Refining an antibody against a tail fiber assembly protein

The antibody Fv covered a mixed surface of loops and helices on a tail fiber assembly protein from Enterobacteriaceae, where charged and polar side chains lay among aliphatic and aromatic ones. All structures and binding outcomes described here were computed, and none was measured in an experiment.

Target sequence: MVNIKNFTPGNPKTPEQLELANKHRVLFLFSEDGQEWYEAQKQFAADTIKFSYDSDGVIRSISRDVSALWPVNMSVAEVADTTANREWISAAAGGLMVRTL

Starting design: VH: EVKLEESGGGLVQAGGSMKLSCVASGFDVTDYGGNWVRQSPEKGLEWVAEIALKFFNYATHYAESVKGRFSISRDDSRSTVYLQMNNLRAEDTGIYYCTRDLYTPNYNVYYWGQGTSVTVSS VL: DIVLTQSPASLAVSPGQRATISCRPSESVKNILGDLLNWFQQKPGQPPKLLIYAASKLASGVPARFTGSGSGTDFSLNIHPMEEDDIAMYFCQQLYDFPLTFGGGTKLEIK

Predicted complex (target, then binder):
Amino acid sequence: MVNIKNFTPGNPKTPEQLELANKHRVLFLFSEDGQEWYEAQKQFAADTIKFSYDSDGVIRSISRDVSALWPVNMSVAEVADTTANREWISAAAGGLMVRTL
Amino acid sequence: EVKLEESGGGLVQAGGSMKLSCVASGFDVTDYGGNWVRQSPEKGLEWVAEIALKFFNYATHYAESVKGRFSISRDDSRSTVYLQMNNLRAEDTGIYYCTRDLYTPNYNVYYWGQGTSVTVSS
Amino acid sequence: DIVLTQSPASLAVSPGQRATISCRPSESVKNILGDLLNWFQQKPGQPPKLLIYAASKLASGVPARFTGSGSGTDFSLNIHPMEEDDIAMYFCQQLYDFPLTFGGGTKLEIK
Repeated sequence: MVNIKNFTPGNPKTPEQLELANKHRVLFLFSEDGQEWYEAQKQFAADTIKFSYDSDGVIRSISRDVSALWPVNMSVAEVADTTANREWISAAAGGLMVRTL
Repeated sequence: EVKLEESGGGLVQAGGSMKLSCVASGFDVTDYGGNWVRQSPEKGLEWVAEIALKFFNYATHYAESVKGRFSISRDDSRSTVYLQMNNLRAEDTGIYYCTRDLYTPNYNVYYWGQGTSVTVSS
Repeated sequence: DIVLTQSPASLAVSPGQRATISCRPSESVKNILGDLLNWFQQKPGQPPKLLIYAASKLASGVPARFTGSGSGTDFSLNIHPMEEDDIAMYFCQQLYDFPLTFGGGTKLEIK
């Protein structure tokens, strides 16, 4: 199960990224191990629950569609879409914004 | 809860000045851009100004119709975006909305405030 | 500037039927990340509310009877089945380039 830590804004690193940033109003996020957010999304399975969590481990957003997350200053992880995991995530979010479960 | 609250609107004479405020809560304002969008019966929805997030050194952009007269700014310590409007004209009349925006197509994070009304009398 | 042409300007639809609203940008609003086009609903006395982002993705809390389609320079918003709660103005918006621009709006009414 994918867990990618600490995305933050960063400068474009490839010619394609530079074109997007300069021409098309695109901001890039990079994980602490250097993964770029739009490319990193491809690692997540289609049928999992994805969530962002902050440096305190608090779940801040949840979606089955990873492209719906914007993990600025956050980490992103996935879990299998099971009844037990849906219940666990709902309880852990505790009144926080819960989307798409 | 994400919340954007505009204030500072009202009645002003043509040639006058007015400053709008937008107070944000429920998110870290340093990670987002801010915009002003206005609405009038004559022109519909019209983007006015943008101030970029901290990463882009708060770079600003303006609609041509307001360039040189309006100034967007932000104070991240107060979670507030401002619009200073000078040399106001009748065509500036409308409802002014503060919006939170990102520079990517994949947002469920685009939010509008409730709006503040600006009327410029001639 | 990218002009967004919405059609029709006004549309009356019977409950249960299909409403279709068109938005045509004057140039492509697509990059390698997708189509940079949003749809908003505005009910009387309220601010606009996001319905659809990235041309076809449903915003949180929006009913599945709303669907967005199209790419590049030709986009549609479909509402099926039409409900009385859907009476509103509808706007498209492009986020591809400055100045950010909106369509002229479509007034949707019950027939």

Residues are numbered sequentially along each chain, with the antibody's marked VH or VL. At the start, target R25 formed salt bridges with VH E50 and D101, while VH F55 rested against target P9, G10, N11 and L27. CDR-H3 reached target Y38 and W70, and CDR-L1 covered target L20. Each variant was made from the best design so far, the working design, and compared with it.

With VL Y96Q + VL F98Y, the antibody was predicted to bind better, and both changes were kept. VL Q96 lay against target H24, as the tyrosine had. VL Y98 preserved the ring's contact with target R25 and added a hydrogen bond to it. That bond was a plausible source of the gain, although neither change was tested alone.

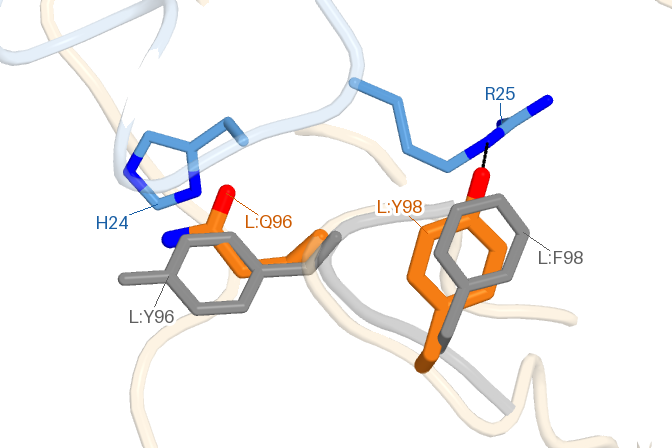
VL Y96Q + VL F98Y beside target H24 and R25, with old side chains in gray, new ones in orange and target residues in blue. Here and below, any dashes link polar atoms that lie close in one sampled model; only those that persist from model to model count as bonds in the text.

The VH L53W + VL Y98A variant was dropped, with far worse predicted binding. VH L53 had touched target L27, and VL Y98 had held target R25. The variant could not be placed reliably on the target, so crowding by tryptophan and loss of the tyrosine ring remained only possible explanations.

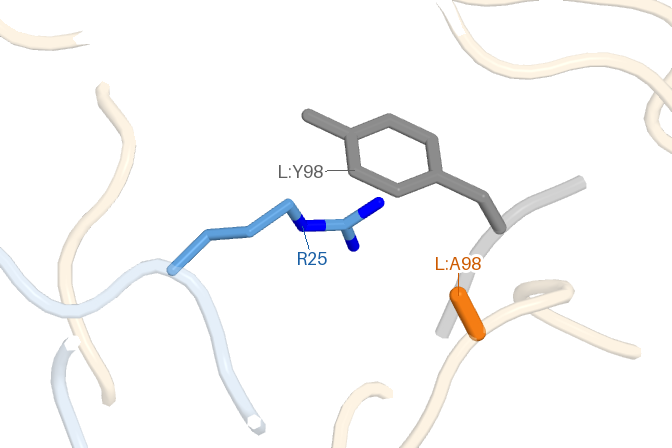
VL Y98A beside target R25.

The VH F55N variant was expected to bind far less avidly than the working design and was discarded. Its binding position was uncertain, but the phenylalanine had covered target P9, G10 and L27. A small polar amide was probably a poor substitute for a broad hydrophobic ring there.

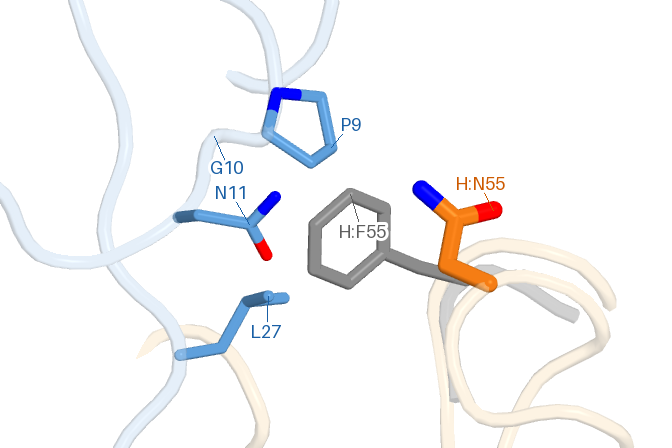
VH F55N, laid onto the earlier design's pose, near target P9, G10, N11 and L27.

Carrying VH N106T + VL N31I, the antibody was predicted to attach about as firmly as before, so the working design stood. Either residue at VH 106 only grazed target Y38 and S67. VL I31 kept the asparagine's contact with target H24 but lost the one with L20.

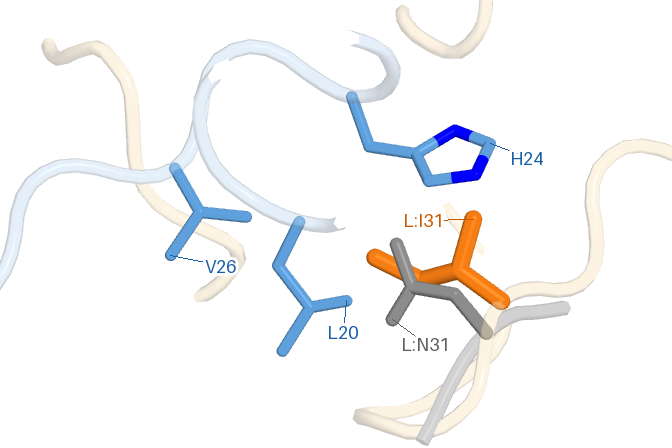
VL N31I near target L20, H24 and V26.

Versus the working design, VL N31I + VL Q96Y was the stronger predicted binder and was adopted. This time VL I31 touched both target L20 and H24. The restored VL Y96 stayed against target H24 and added a hydrogen bond involving the backbone, while VH N106 settled against target Y38. The isoleucine and tyrosine may have suited each other around the histidine, but their shares could not be separated.

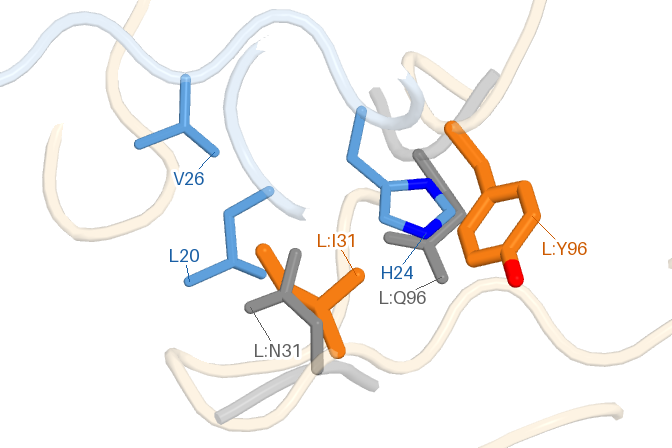
VL N31I + VL Q96Y near target L20, H24 and V26.

As for VH N106T alone, the antibody ended up with better computed binding, and the change was carried forward. Threonine lay against target Y38 just as asparagine had, so the contacts did not explain the gain. A change from a neutral pair had been worth retesting in a new background.

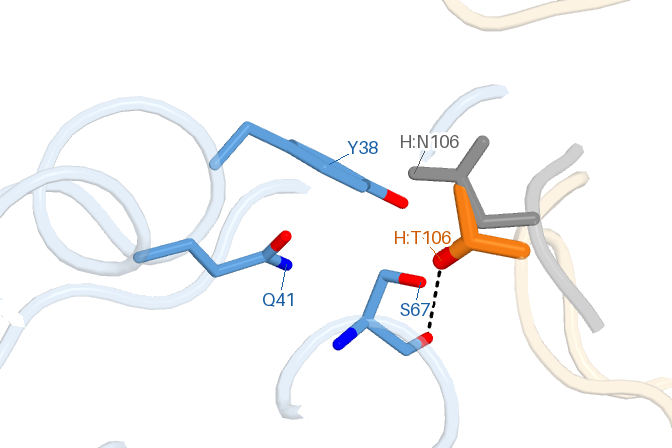
VH N106T near target Y38, Q41 and S67.

The VH D31L + VL I32D + VL D97T variant was a keeper, predicted to bind better. VH L31 gave up a hydrogen bond to target N73 but stayed against V72, a natural partner for a nonpolar side chain. VL D32 lost the isoleucine's contact with target L20, and VL 97 still only brushed target K23. A better match to the valine may have outweighed the losses, though no single change could be credited.

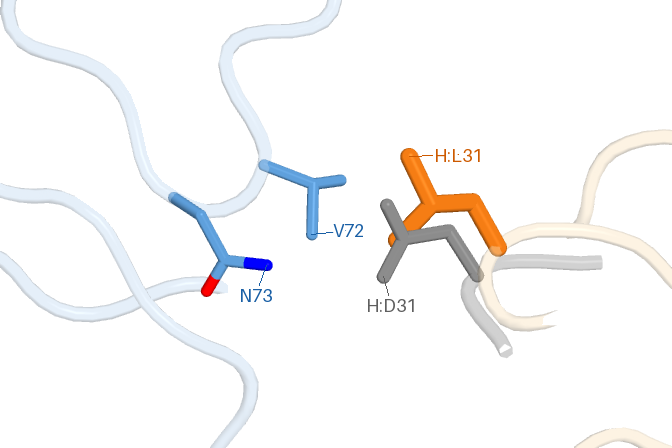
VH D31L beside target V72 and N73.

The VH F55I + VL Y96R variant was expected to bind less avidly and was set aside. VH I55 still met target P9, G10 and L27 but no longer reached N11. VL R96 preserved the tyrosine's interactions with target H24. The reduced coverage at VH 55 was one possible cost, and the new charge beside the histidine another.

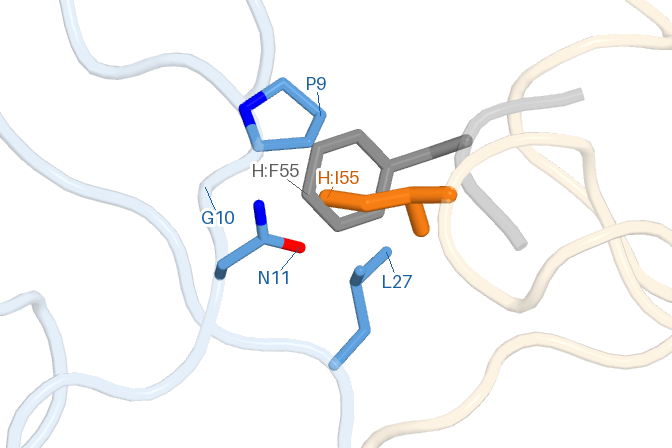
VH F55I near target P9, G10, N11 and L27.

Carrying VH L102H + VL S60K, the antibody was modelled as attaching less firmly, and neither change was kept. VH L102 had rested on target W70, whereas the more polar histidine only skimmed W70 and L27. VL 60 made no lasting contact in either form, which suggested that weaker hydrophobic packing on the tryptophan was the cause.

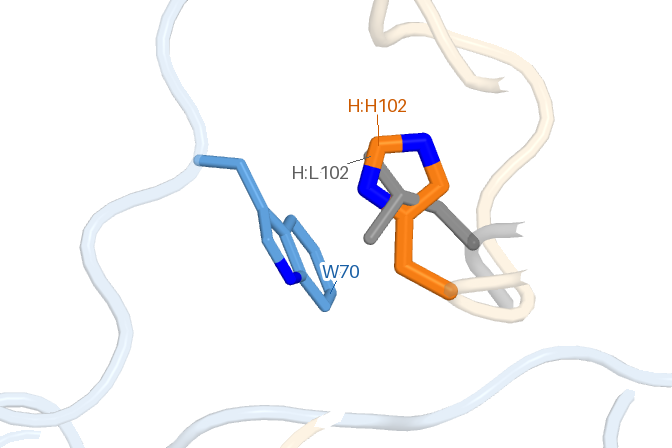
VH L102H beside target W70.

Against the working design, VH D101I + VL I31N was by far the weaker predicted binder and was rejected. VH I101 lost the salt bridge to target R25, while VL N31 hydrogen-bonded to target H24 but left L20. The antibody also shifted, bringing VH F56 and H61 to target R25 and breaking the bond between VH T104 and target Y38. The new contacts apparently could not make up for the lost ones, among which the charge pair was a leading suspect.

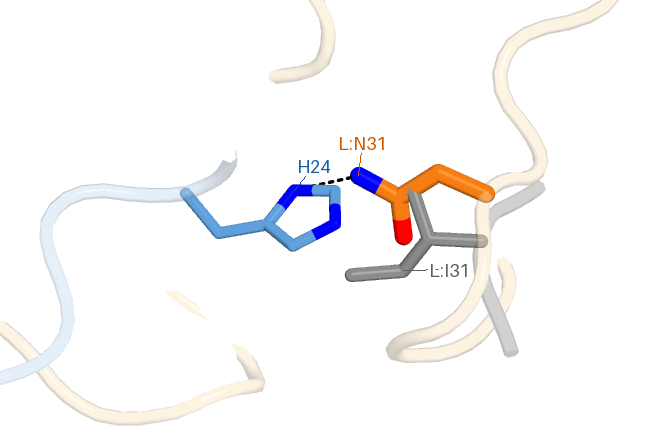
VL I31N beside target H24, with the earlier antibody laid onto the variant's pose.

With VH T104F + VH P105S + VL S60D, predicted binding ended up worse, and the working design stayed. VH F104 touched target V26 and Y38 and made a backbone hydrogen bond with R25, but gave up the threonine's bond to Y38 and its contact with W70. VH S105 left target V26, VH Y103 lost its backbone bond and packing with target L27, and VL 60 remained out of steady contact. A bulky ring and the removal of a rigid proline may have rearranged CDR-H3.

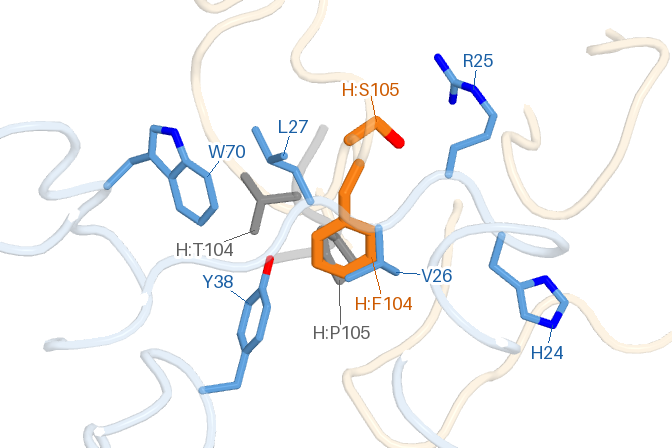
VH T104F + VH P105S among target R25, V26, L27, Y38 and W70.

The VH F56N + VH Y107K variant was kept for its better predicted binding. Both positions actually lost contact: VH N56 drew back from target L27, and VH K107 retained target A68 but not W70. Meanwhile VH T106 came to rest against target S67. The benefit may have been indirect, and the contacts did not clearly account for it.

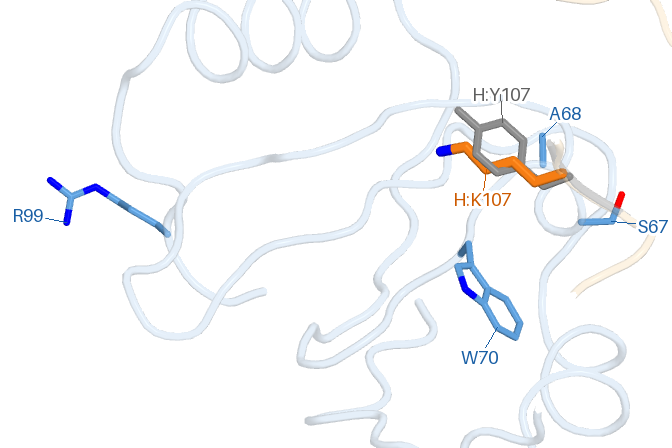
VH Y107K near target S67, A68, W70 and R99.

The VH F55R + VL Y96S variant was expected to bind far less avidly and was dropped. VH R55 touched only target P9, abandoning G10, N11 and L27. VL S96 lost the hydrogen bond to target H24 and most of the packing, and VL I31 slipped off target L20. A salt bridge gained between VL K57 and target D65 seemed too little to offset removing both aromatic rings.

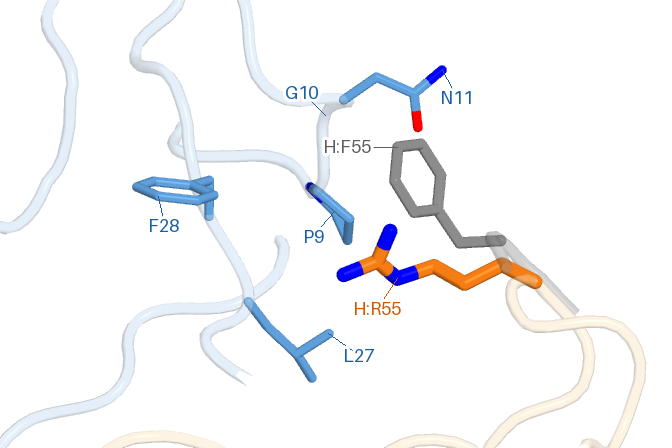
VH F55R near target P9, G10, N11, L27 and F28.

Carrying VH G33A + VH N108G, the antibody was predicted to attach more firmly and became the working design. VH A33 came just within reach of target R25, and VH 108 had no steady contact before or after. Its neighbour VH K107, however, now lay against target W70. These small changes may have acted by adjusting how the loops sat.

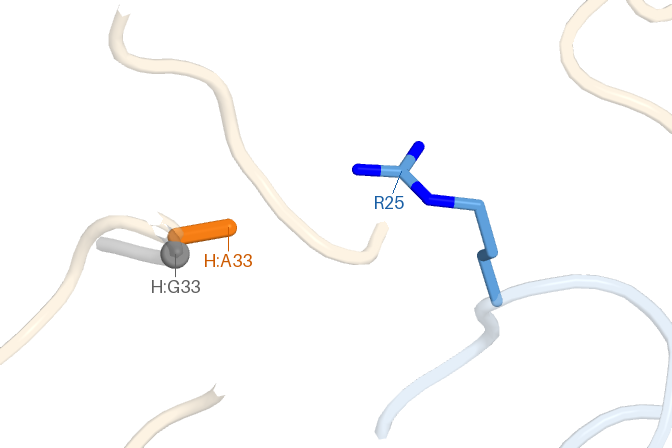
VH G33A beside target R25.

Versus the working design, VH P105I + VL I31S + VL L95E was a much weaker predicted binder and was not adopted. VH I105 gained packing on target H24 and V26 and a backbone bond with R25, and VL E95 formed a salt bridge to that arginine. Yet VL S31 lost target L20, VH Y103 lost packing on target L27, and VH T106 lost its hold on target S67. Extra contacts around an already well-paired arginine seemed to come at the expense of the wider fit.

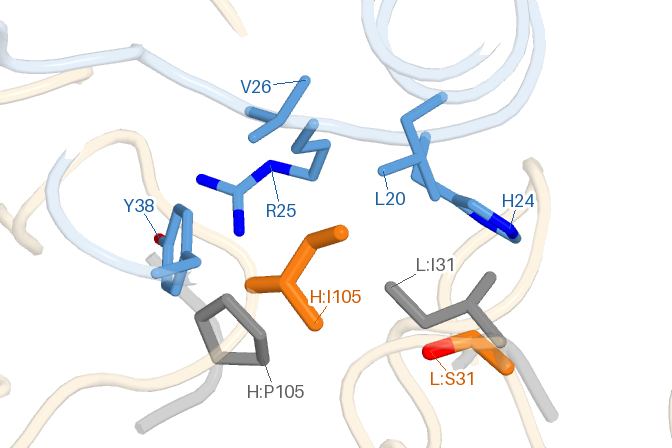
VH P105I + VL I31S among target L20, H24, R25, V26 and Y38.

As for VH T104I, computed binding ended up far worse, and threonine was retained. Isoleucine still touched target W70 but had no hydroxyl to bond with target Y38. Nearby CDR-H3 residues gained some packing, while VH F55 lost target L27 and VL L33 lost target V26. This isolated change suggested that the small polar side chain helped position the whole interface.

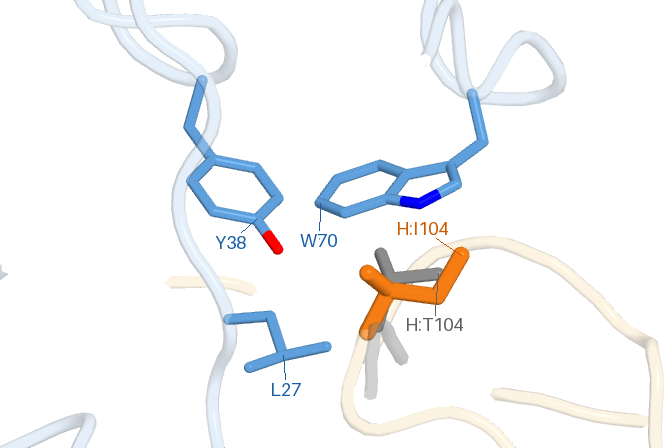
VH T104I near target L27, Y38 and W70.

The best design overall was the one completed by VH G33A + VH N108G. It had a confidently modelled interface and was predicted to bind far better than the start. It carried D31L, G33A, F56N, N106T, Y107K and N108G in VH, and N31I, I32D, D97T and F98Y in VL.

Final design: VH: EVKLEESGGGLVQAGGSMKLSCVASGFDVTLYAGNWVRQSPEKGLEWVAEIALKFNNYATHYAESVKGRFSISRDDSRSTVYLQMNNLRAEDTGIYYCTRDLYTPTKGVYYWGQGTSVTVSS VL: DIVLTQSPASLAVSPGQRATISCRPSESVKIDLGDLLNWFQQKPGQPPKLLIYAASKLASGVPARFTGSGSGTDFSLNIHPMEEDDIAMYFCQQLYTYPLTFGGGTKLEIK

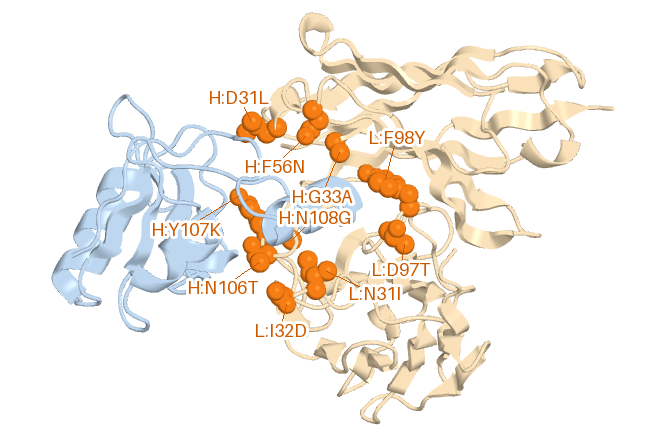
The whole final complex, with the target in pale blue, the antibody in pale orange and side chains that differ from the start as orange spheres.

The predictions favored surrounding target R25 with acidic side chains at VH 50 and 101, tyrosines at VH 103 and VL 98, and leucine at VL 100. Single changes gave the clearest support to phenylalanine at VH 55, covering target P9 to N11 and L27, threonine at VH 104, bonding to target Y38, and threonine at VH 106, which ended up bonded to the backbone of target S67. Combined changes pointed less certainly to leucine at VH 102 for target W70, leucine at VH 31 for target V72, isoleucine at VL 31 for target L20 and H24, and tyrosine at VL 96 for target H24.

The predictions disfavored polar or charged replacements at VH 55, larger nonpolar side chains at VH 104, and combinations that removed VH D101, L102 or P105 or the tyrosine at VL 98. New contacts, even salt bridges, did not rescue variants that loosened the established hold on target L27 and its surroundings.